Scientist: The target is formylmethanofuran dehydrogenase subunit E from Clostridia.

Target sequence: MTDWEKVIAFHGHPCCLLAIGYRATRVALEKLGAGSPGHDLVAVVENRTCAADAVQVMSGCTFGKRNFVYRDNGKYVFTFACMGEQQALRVSLKAGVLSREGDGFVTLMEKVANGLATEEEREEFYHRQEPLMKYILEGPVEEIFEMQVVNLEKSLPELRLQMVTCSRCGEEMMKDHAFFQEGRPVCKDCSA

Starting binder sequence: SERALYRLAQMLLRYQRRRLRRARRAFRAGRISSREAIREALAVMDSTRMLYKYVKHESPRVGRRIKRRAFRLYRAAKRLAKEAAA

Backbone model:
């Protein structure tokens, strides 16, 4: 399977947001000279959309490896760095790319994503997404992304796995997540 | 290759079918709301439709091979959405 097909397989379907994450990561890795993705990379994403799945598959940076960092800025911005390097490559989606196939596409996409689209609106979305996705995957990079070298503070939190038992529900939790009530460990849900 | 594309399509259709069955069972058992069941059904509809359109565009031959299965799944998901909305 191609890399794009591997991304589709992970996510469950192709879409333009997935294509954005795929293309941004591919271009960034090429610029960084990272032939073996996932070894010593960090990825920072600024959105929680389909694009984030593509970033994980393409970069090997994942939630579980803790080298995939989410910043809740609501931007289609993706920043990549090698762990031994202070400089990072910031890749941002250019304004207007999502509206390239005409006004109203983002509204239509939002309706479909939230289950509010009519059947006609869903079919219109599918039709308009196809050329946009192709453009994102194959079009000139300079029309789609702006790229900037930035300094990135890279600090992976120390992994702590020591466990304590919640005195109220009996479930184990990581020790540094315990609350204390009357000197006893309590989990977040039980500490209400 | 067409062989890889076909395997991808079959894998994803199987995943979406399991997802739909789970949602249907949970809804009929009262474990999820009408809204949650509709959301799941529409997600299966969208994923199935987008997959079929992609596969058909990449290879009309592979598209023809999966068409019956994709359309059956789409219709089943549509039925759950209608059932949950009633």
């Amino acid at each position: 399977m191609t890399d794009w097909e591997k991304v589709i397989a992970f996510h469950g379907h192709p879409c333009c947001l997935l294509a954005i994450g795929y293309r941004a990561t591919r271009v960034a890795l090429e610029k960084l000279g990272a032939g073996s993705p996932g070894h010593d990379l960090v990825a920072v994403v600024e959105n929680r959309t389909c694009a984030a799945d593509a970033v994980q598959v393409m970069s090997g940076c994942t939630f579980g490896k803790r080298n995939f960092v989410y910043r809740d800025n609501g931007k289609y911005v993706f920043t990549f760095a090698c762990m031994g390097e202070q400089q990072a490559l910031r890749v941002s989606l250019k304004a207007g790319v999502l509206s390239r196939e005409g006004d109203g596409f983002v509204t239509l996409m939002e309706k479909v994503a939230n289950g509010l689209a009519t059947e006609e609106e869903r079919e219109e979305f599918y039709h308009r997404q196809e050329p946009l996705m192709k453009y994102i995957l194959e079009g000139p990079v300079e029309e789609i992304f702006e790229m900037q070298v930035v300094n990135l503070e890279k600090s992976l939190p120390e992994l702590r796995l020591q466990m304590v038992t919640c005195s109220r529900c009996g479930e184990e939790m990581m020790k540094d997540h315990a609350f204390f009530q009357e000197g006893r460990p309590v989990c977040k849900d039980c500490s209400a | 290759s067409e062989r890889a594309l076909y395997r991808l399509a079959q894998m994803l259709l199987r995943y979406q079918r399991r997802r739909l069955r789970r949602a249907r069972r949970a809804f009929r058992a009262g474990r999820i709301s009408s809204r949650e069941a509709i959301r799941e059904a529409l997600a299966v509809m969208d994923s199935t439709r987008m997959l079929y359109k992609y596969v058909k565009h990449e290879s009309p031959r592979v598209g023809r091979r999966i068409k019956r299965r994709a359309f059956r799944l789409y219709r089943a998901a549509k039925r759950l959405a209608k059932e949950a909305a009633a």

Colleague: All the structures and outcomes here are computed predictions, untested by experiment.

Scientist: The first design puts glutamate in place of Asp46 and lysine in place of Arg49, in binder helix 2. Asp46 forms a salt bridge with target Arg122 and a hydrogen bond to Tyr126, while Arg49 pairs with target Glu123 and rests against Tyr126. Is predicted binding better, worse or the same?

Colleague: Far worse, and no reliable bound arrangement emerges. Both charges are preserved, so side-chain geometry probably matters, but neither mutation can be blamed alone.

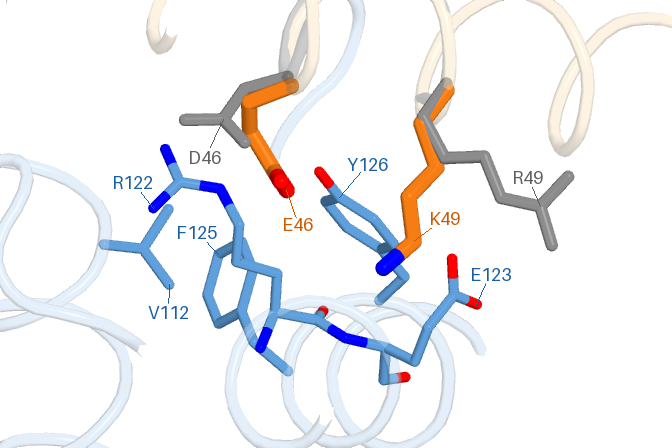
Glutamate in place of Asp46 and lysine in place of Arg49, overlaid on the earlier pose, with old side chains gray, new ones orange and target residues, including Arg122, Glu123 and Tyr126, blue. Dashes in these pictures mark polar contacts in a single prediction; the text counts only contacts that most of the models share.

Scientist: In binder helix 1, Leu12 lies against target Ala9 and Gly12. What happens to affinity with asparagine in place of Leu12?

Colleague: Predicted affinity falls, and the binder's placement becomes uncertain. Those small target residues probably offer a shallow surface that leucine covers better than a polar amide does.

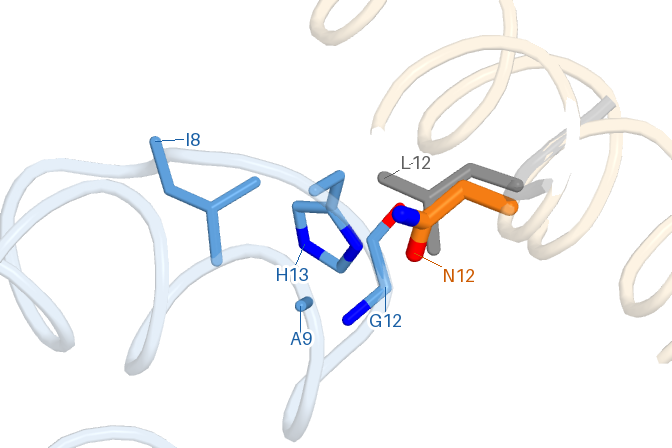
Asparagine in place of Leu12, near target Ala9 and Gly12.

Scientist: Ala4, in the same binder helix, only grazes target Met1 and Glu5. Might serine in place of Ala4 be expected to bind more poorly?

Colleague: No, better binding is predicted, and this becomes the running best. Ser4 sits against target Met1 and hydrogen bonds to Glu5. The added hydroxyl seems to turn a marginal contact into a useful one with little extra bulk.

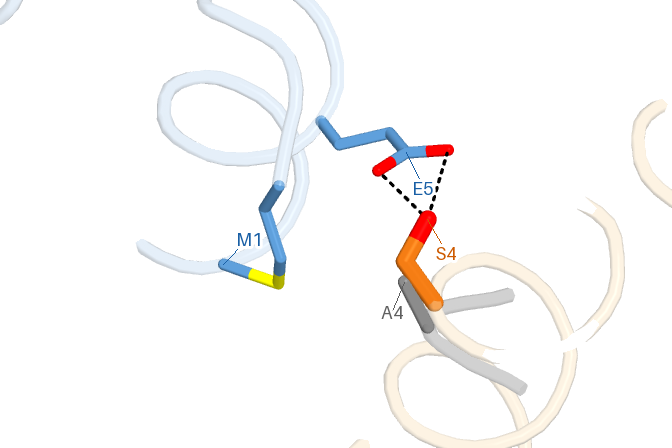
Serine in place of Ala4, beside target Met1 and Glu5.

Scientist: Keeping Ser4, the next design has tyrosine in place of Met50 and proline in place of His57, both in helix 2. Met50 contacts target His13 and Tyr126, and His57 brushes target Glu130 and Lys134. Does it lose or gain affinity?

Colleague: It loses a great deal of predicted affinity and has no dependable pose. Tyrosine may crowd a space that suits flexible methionine, and proline may disrupt the helix, but their effects cannot be separated.

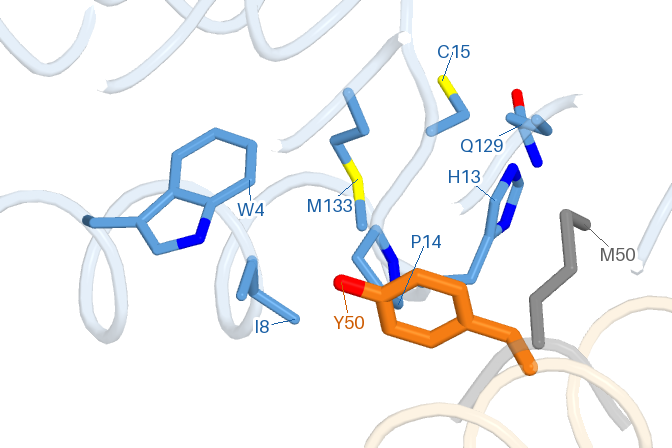
Tyrosine in place of Met50, overlaid on the earlier pose near target His13, Pro14 and Met133.

Scientist: True or false: phenylalanine in place of Asp46, the binder's partner for target Arg122 and Tyr126, changes binding very little.

Colleague: False; modelled binding deteriorates. The ring meets target His13, Val112, Phe125 and Tyr126, but the salt bridge and hydrogen bond are gone, and binder Met50 loses contact with target His13. The new packing apparently cannot repay those losses.

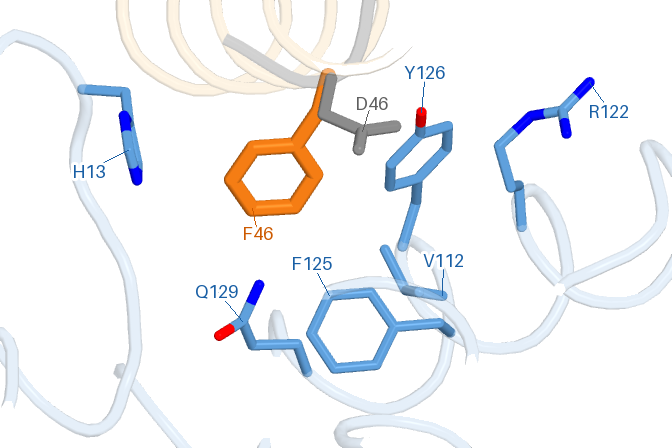
Phenylalanine in place of Asp46, among target His13, Val112, Arg122, Phe125 and Tyr126.

Scientist: Glutamine in place of Asp46 keeps a polar group where the binder meets target Arg122 and Tyr126. Is that better, worse or the same as the running best?

Colleague: Far worse in the prediction, with no trustworthy placement. Glutamine can form hydrogen bonds, but it is neutral and longer than aspartate, so it probably matches neither the charge nor the spacing here.

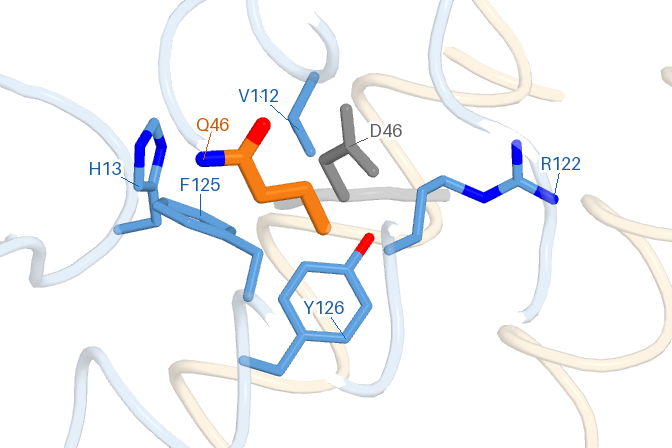
Glutamine in place of Asp46, near target Arg122 and Tyr126.

Scientist: Gln10, in binder helix 1, has no consistent contact with the target. What happens to affinity with lysine in place of Gln10?

Colleague: Predicted affinity holds steady, and the mutation is not kept. Lysine finds no lasting partner either, which likely explains why the added charge matters so little.

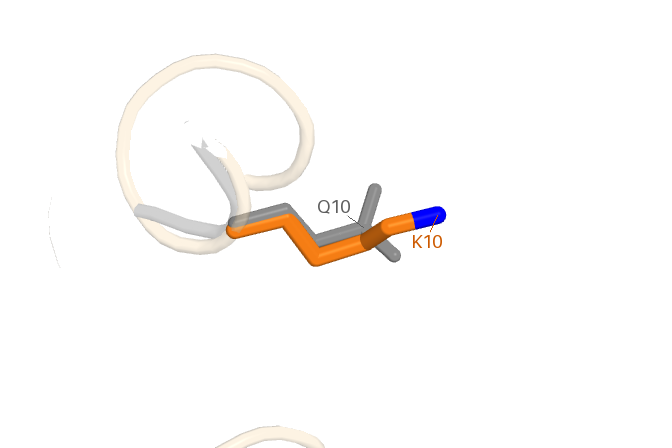
Lysine in place of Gln10, with no target residue close enough to draw.

Scientist: Leu42, in binder helix 2, rests on target Gly115 and Arg122. Might aspartate in place of Leu42 weaken binding?

Colleague: Yes, poorer binding is expected. Asp42 still touches target Arg122 and even forms a salt bridge with it, but the Gly115 contact disappears. A charged group pays a price for shedding water, so the new pair may be worth less than leucine's nonpolar cover.

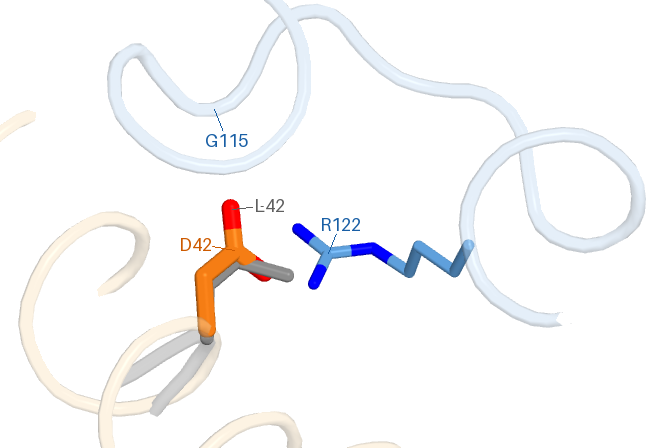
Aspartate in place of Leu42, beside target Gly115 and Arg122.

Scientist: In binder helix 3, Lys78 makes a salt bridge with target Glu119. Does the design with arginine in place of Lys78 lose or gain affinity?

Colleague: Neither gain nor loss is predicted, so lysine stays. Arginine makes the same bridge, suggesting that either positive side chain serves.

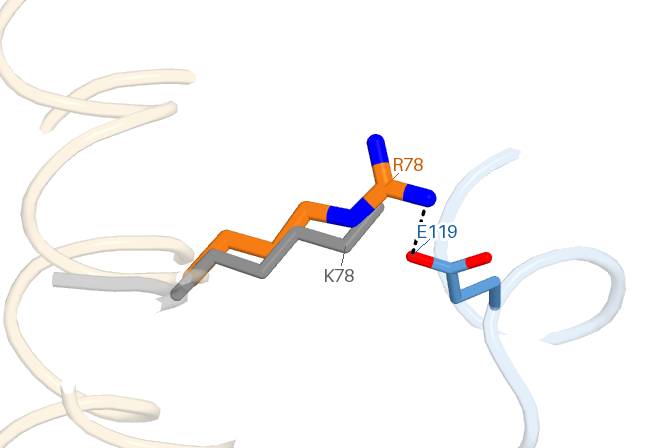
Arginine in place of Lys78, beside target Glu119.

Scientist: Binder His57 only skims target Glu130 and Lys134. True or false: tyrosine in place of His57 changes binding very little.

Colleague: True, as modelled, and the running best stands. Tyrosine leans against target Lys134, but contact with a flexible, charged side chain may offer little net benefit.

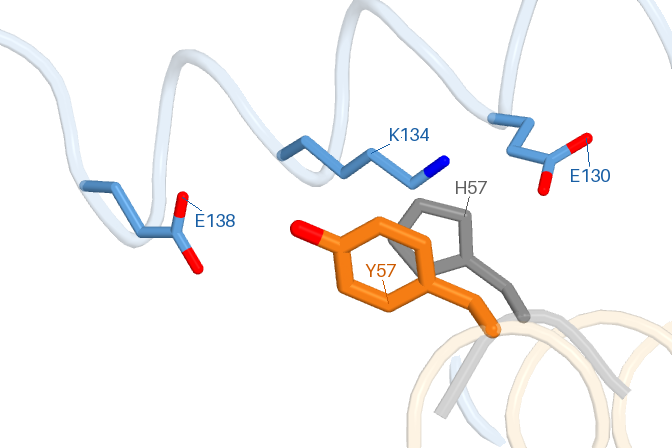
Tyrosine in place of His57, near target Glu130, Lys134 and Glu138.

Scientist: In the running best, Leu12 covers target Gly12. Is phenylalanine in place of Leu12 better, worse or the same?

Colleague: Predicted binding is far worse, and the pose is unresolved. Since asparagine also does poorly, I infer that this spot needs both nonpolar character and a particular shape, with a rigid ring being too bulky.

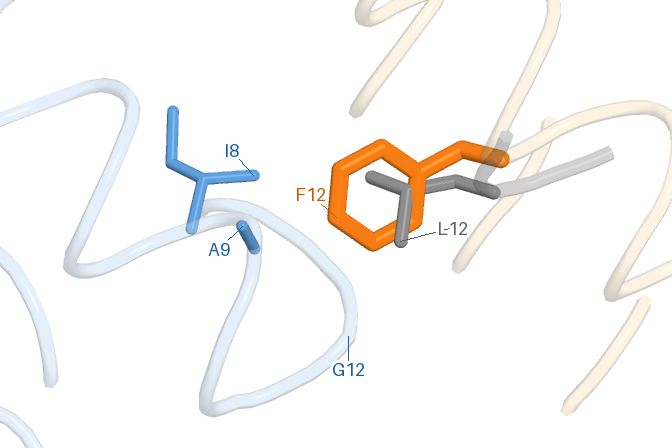
Phenylalanine in place of Leu12, near target Ile8, Ala9 and Gly12.

Scientist: What happens to affinity with serine in place of His57, the binder residue that just reaches target Glu130 and Lys134?

Colleague: Computed affinity rises, and Ser57 joins Ser4 in the running best. Serine only grazes target Glu130 in this design, so the contacts do not explain the gain.

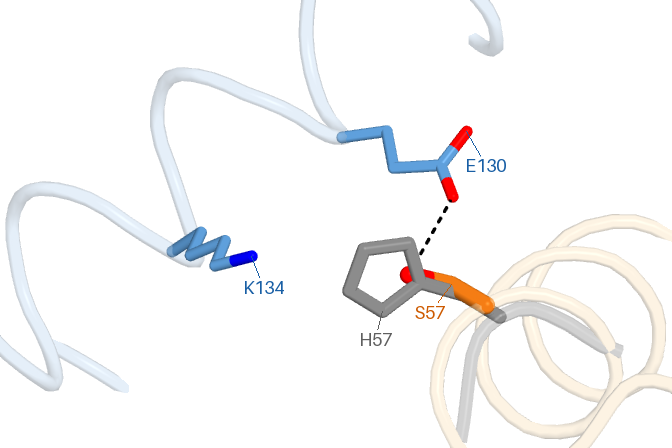
Serine in place of His57, near target Glu130 and Lys134.

Scientist: Leu8, in binder helix 1, nestles against target Glu5, Ile8 and Ala9. Might glutamine in place of Leu8 bind more poorly?

Colleague: Yes, much poorer binding is expected, and the binder cannot be placed with confidence. Target Ile8 and Ala9 form a nonpolar patch, where an amide would probably be buried without good hydrogen-bond partners.

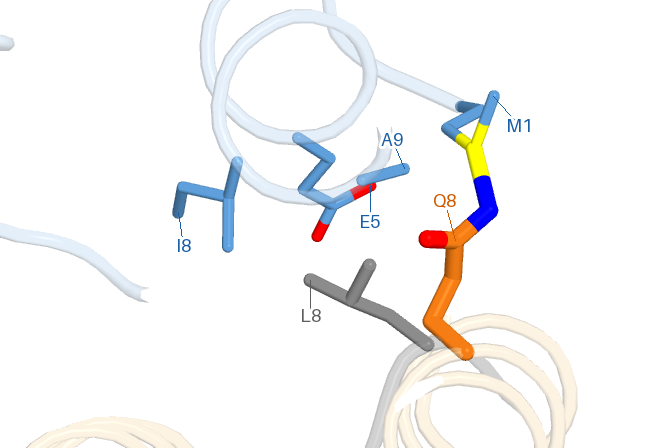
Glutamine in place of Leu8, near target Glu5, Ile8 and Ala9.

Scientist: Tyr54, in binder helix 2, fits against target Trp4, Ile8 and Pro14. With methionine in place of Tyr54, does the design lose or gain affinity?

Colleague: It loses heavily in the prediction. Methionine keeps target Ile8 and Pro14 and reaches Met133, but gives up Trp4. The broad aromatic side chain and its contact with tryptophan seem hard to replace with a flexible chain.

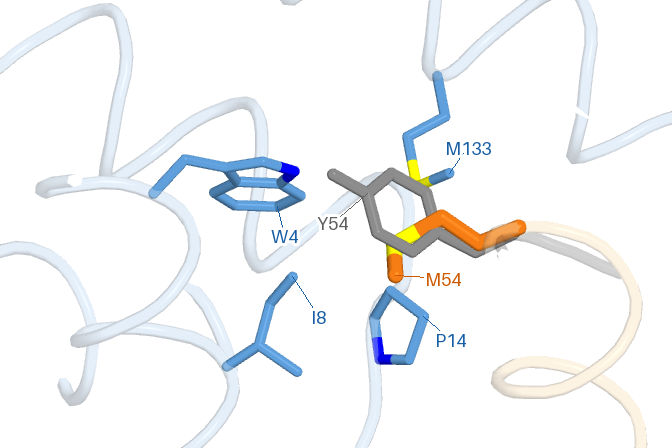
Methionine in place of Tyr54, among target Trp4, Ile8, Pro14 and Met133.

Scientist: True or false: glycine in place of Asp46, removing the binder side chain that bonds to target Arg122 and Tyr126, changes binding very little.

Colleague: False; predicted binding deteriorates sharply. Only a faint contact with target Tyr126 remains, and glycine may also loosen the helix. Phenylalanine perhaps costs less because it offers some packing in exchange for the lost bonds.

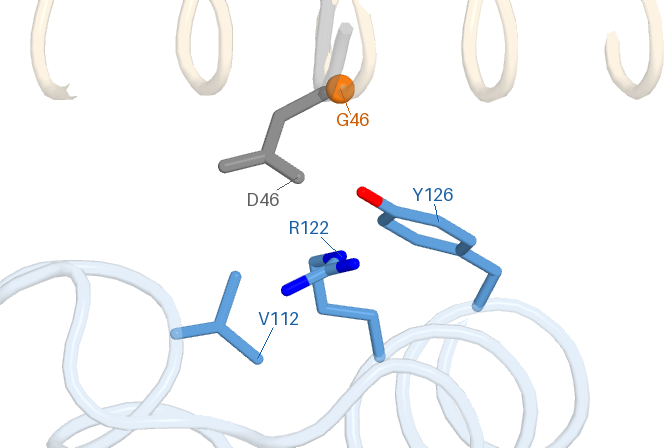
Glycine in place of Asp46, near target Val112, Arg122 and Tyr126.

Scientist: Next come tyrosine in place of Gln16, in binder helix 1, and methionine in place of Arg49, in helix 2. Gln16 scarcely meets target Gly12, while Arg49 pairs with target Glu123 and lies on Tyr126. Is this better, worse or the same?

Colleague: Better, as predicted, and both mutations are carried forward. Tyr16 hydrogen bonds to the backbone of target Gly12, and Met49 keeps the Tyr126 contact without the Glu123 bridge. Elsewhere, binder Ser47 loses its hydrogen bond and packing with target His13, binder Lys53 loses its bridge to target Glu130, and binder Glu58 comes near the similarly charged target Glu138. The backbone bond and nonpolar packing may outweigh these costs, though neither mutation can take sole credit.

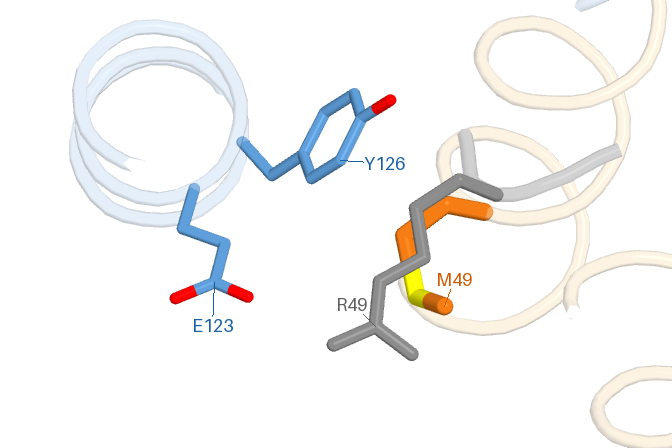
Methionine in place of Arg49, beside target Glu123 and Tyr126.

Scientist: Tyr15, in binder helix 1, makes no persistent target contact. What happens to affinity with arginine in place of Tyr15?

Colleague: Predicted affinity rises, making this the running best. Arg15 hydrogen bonds to the backbone of target Ala9, and binder Ser47 again rests against target His13. Arginine's length and hydrogen-bond donors probably let it engage a carbonyl that tyrosine leaves unused.

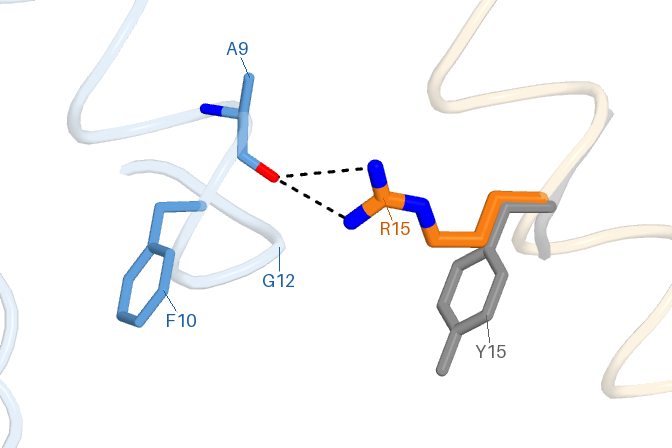
Arginine in place of Tyr15, near target Ala9, Phe10 and Gly12.

Scientist: Which design is best overall?

Colleague: The one carrying Ser4, Arg15, Tyr16, Met49 and Ser57. It is predicted to bind far better than the start, with a confidently modelled interface.

Its sequence is: SERSLYRLAQMLLRRYRRRLRRARRAFRAGRISSREAIREALAVMDSTMMLYKYVKSESPRVGRRIKRRAFRLYRAAKRLAKEAAA

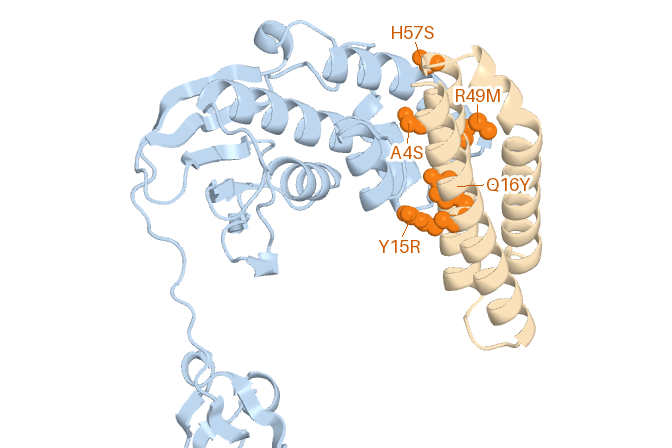
The whole final complex, with the target pale blue, the binder pale orange and side chains that differ from the start shown as orange spheres.

Scientist: What does this target want from a binder?

Colleague: In binder helix 1, the predictions favor leucines at positions 8 and 12, covering the target surface around Ile8, Ala9 and Gly12. Hydrogen-bond donors flank them: Ser4 for target Glu5, and Arg15 and Tyr16 for the target backbone, although Tyr16 is assessed only together with Met49.

In helix 2, they favor short, negative Asp46 for target Arg122 and Tyr126, nonpolar Leu42 by target Gly115, and aromatic Tyr54 against target Trp4. Binder Met49 and Met50 lie against target Tyr126. Serine is preferred at position 57, and in the final complex it hydrogen bonds to target Glu130 and Lys134. In helix 3, either lysine or arginine at 78 suits target Glu119.

The predictions argue against polar replacements for those three leucines, a bulky ring at binder position 12, methionine at 54, and trading away Asp46. They also disfavor tyrosine at 50 combined with proline at 57. An added salt bridge or extra packing need not help, particularly when it displaces a contact that already fits.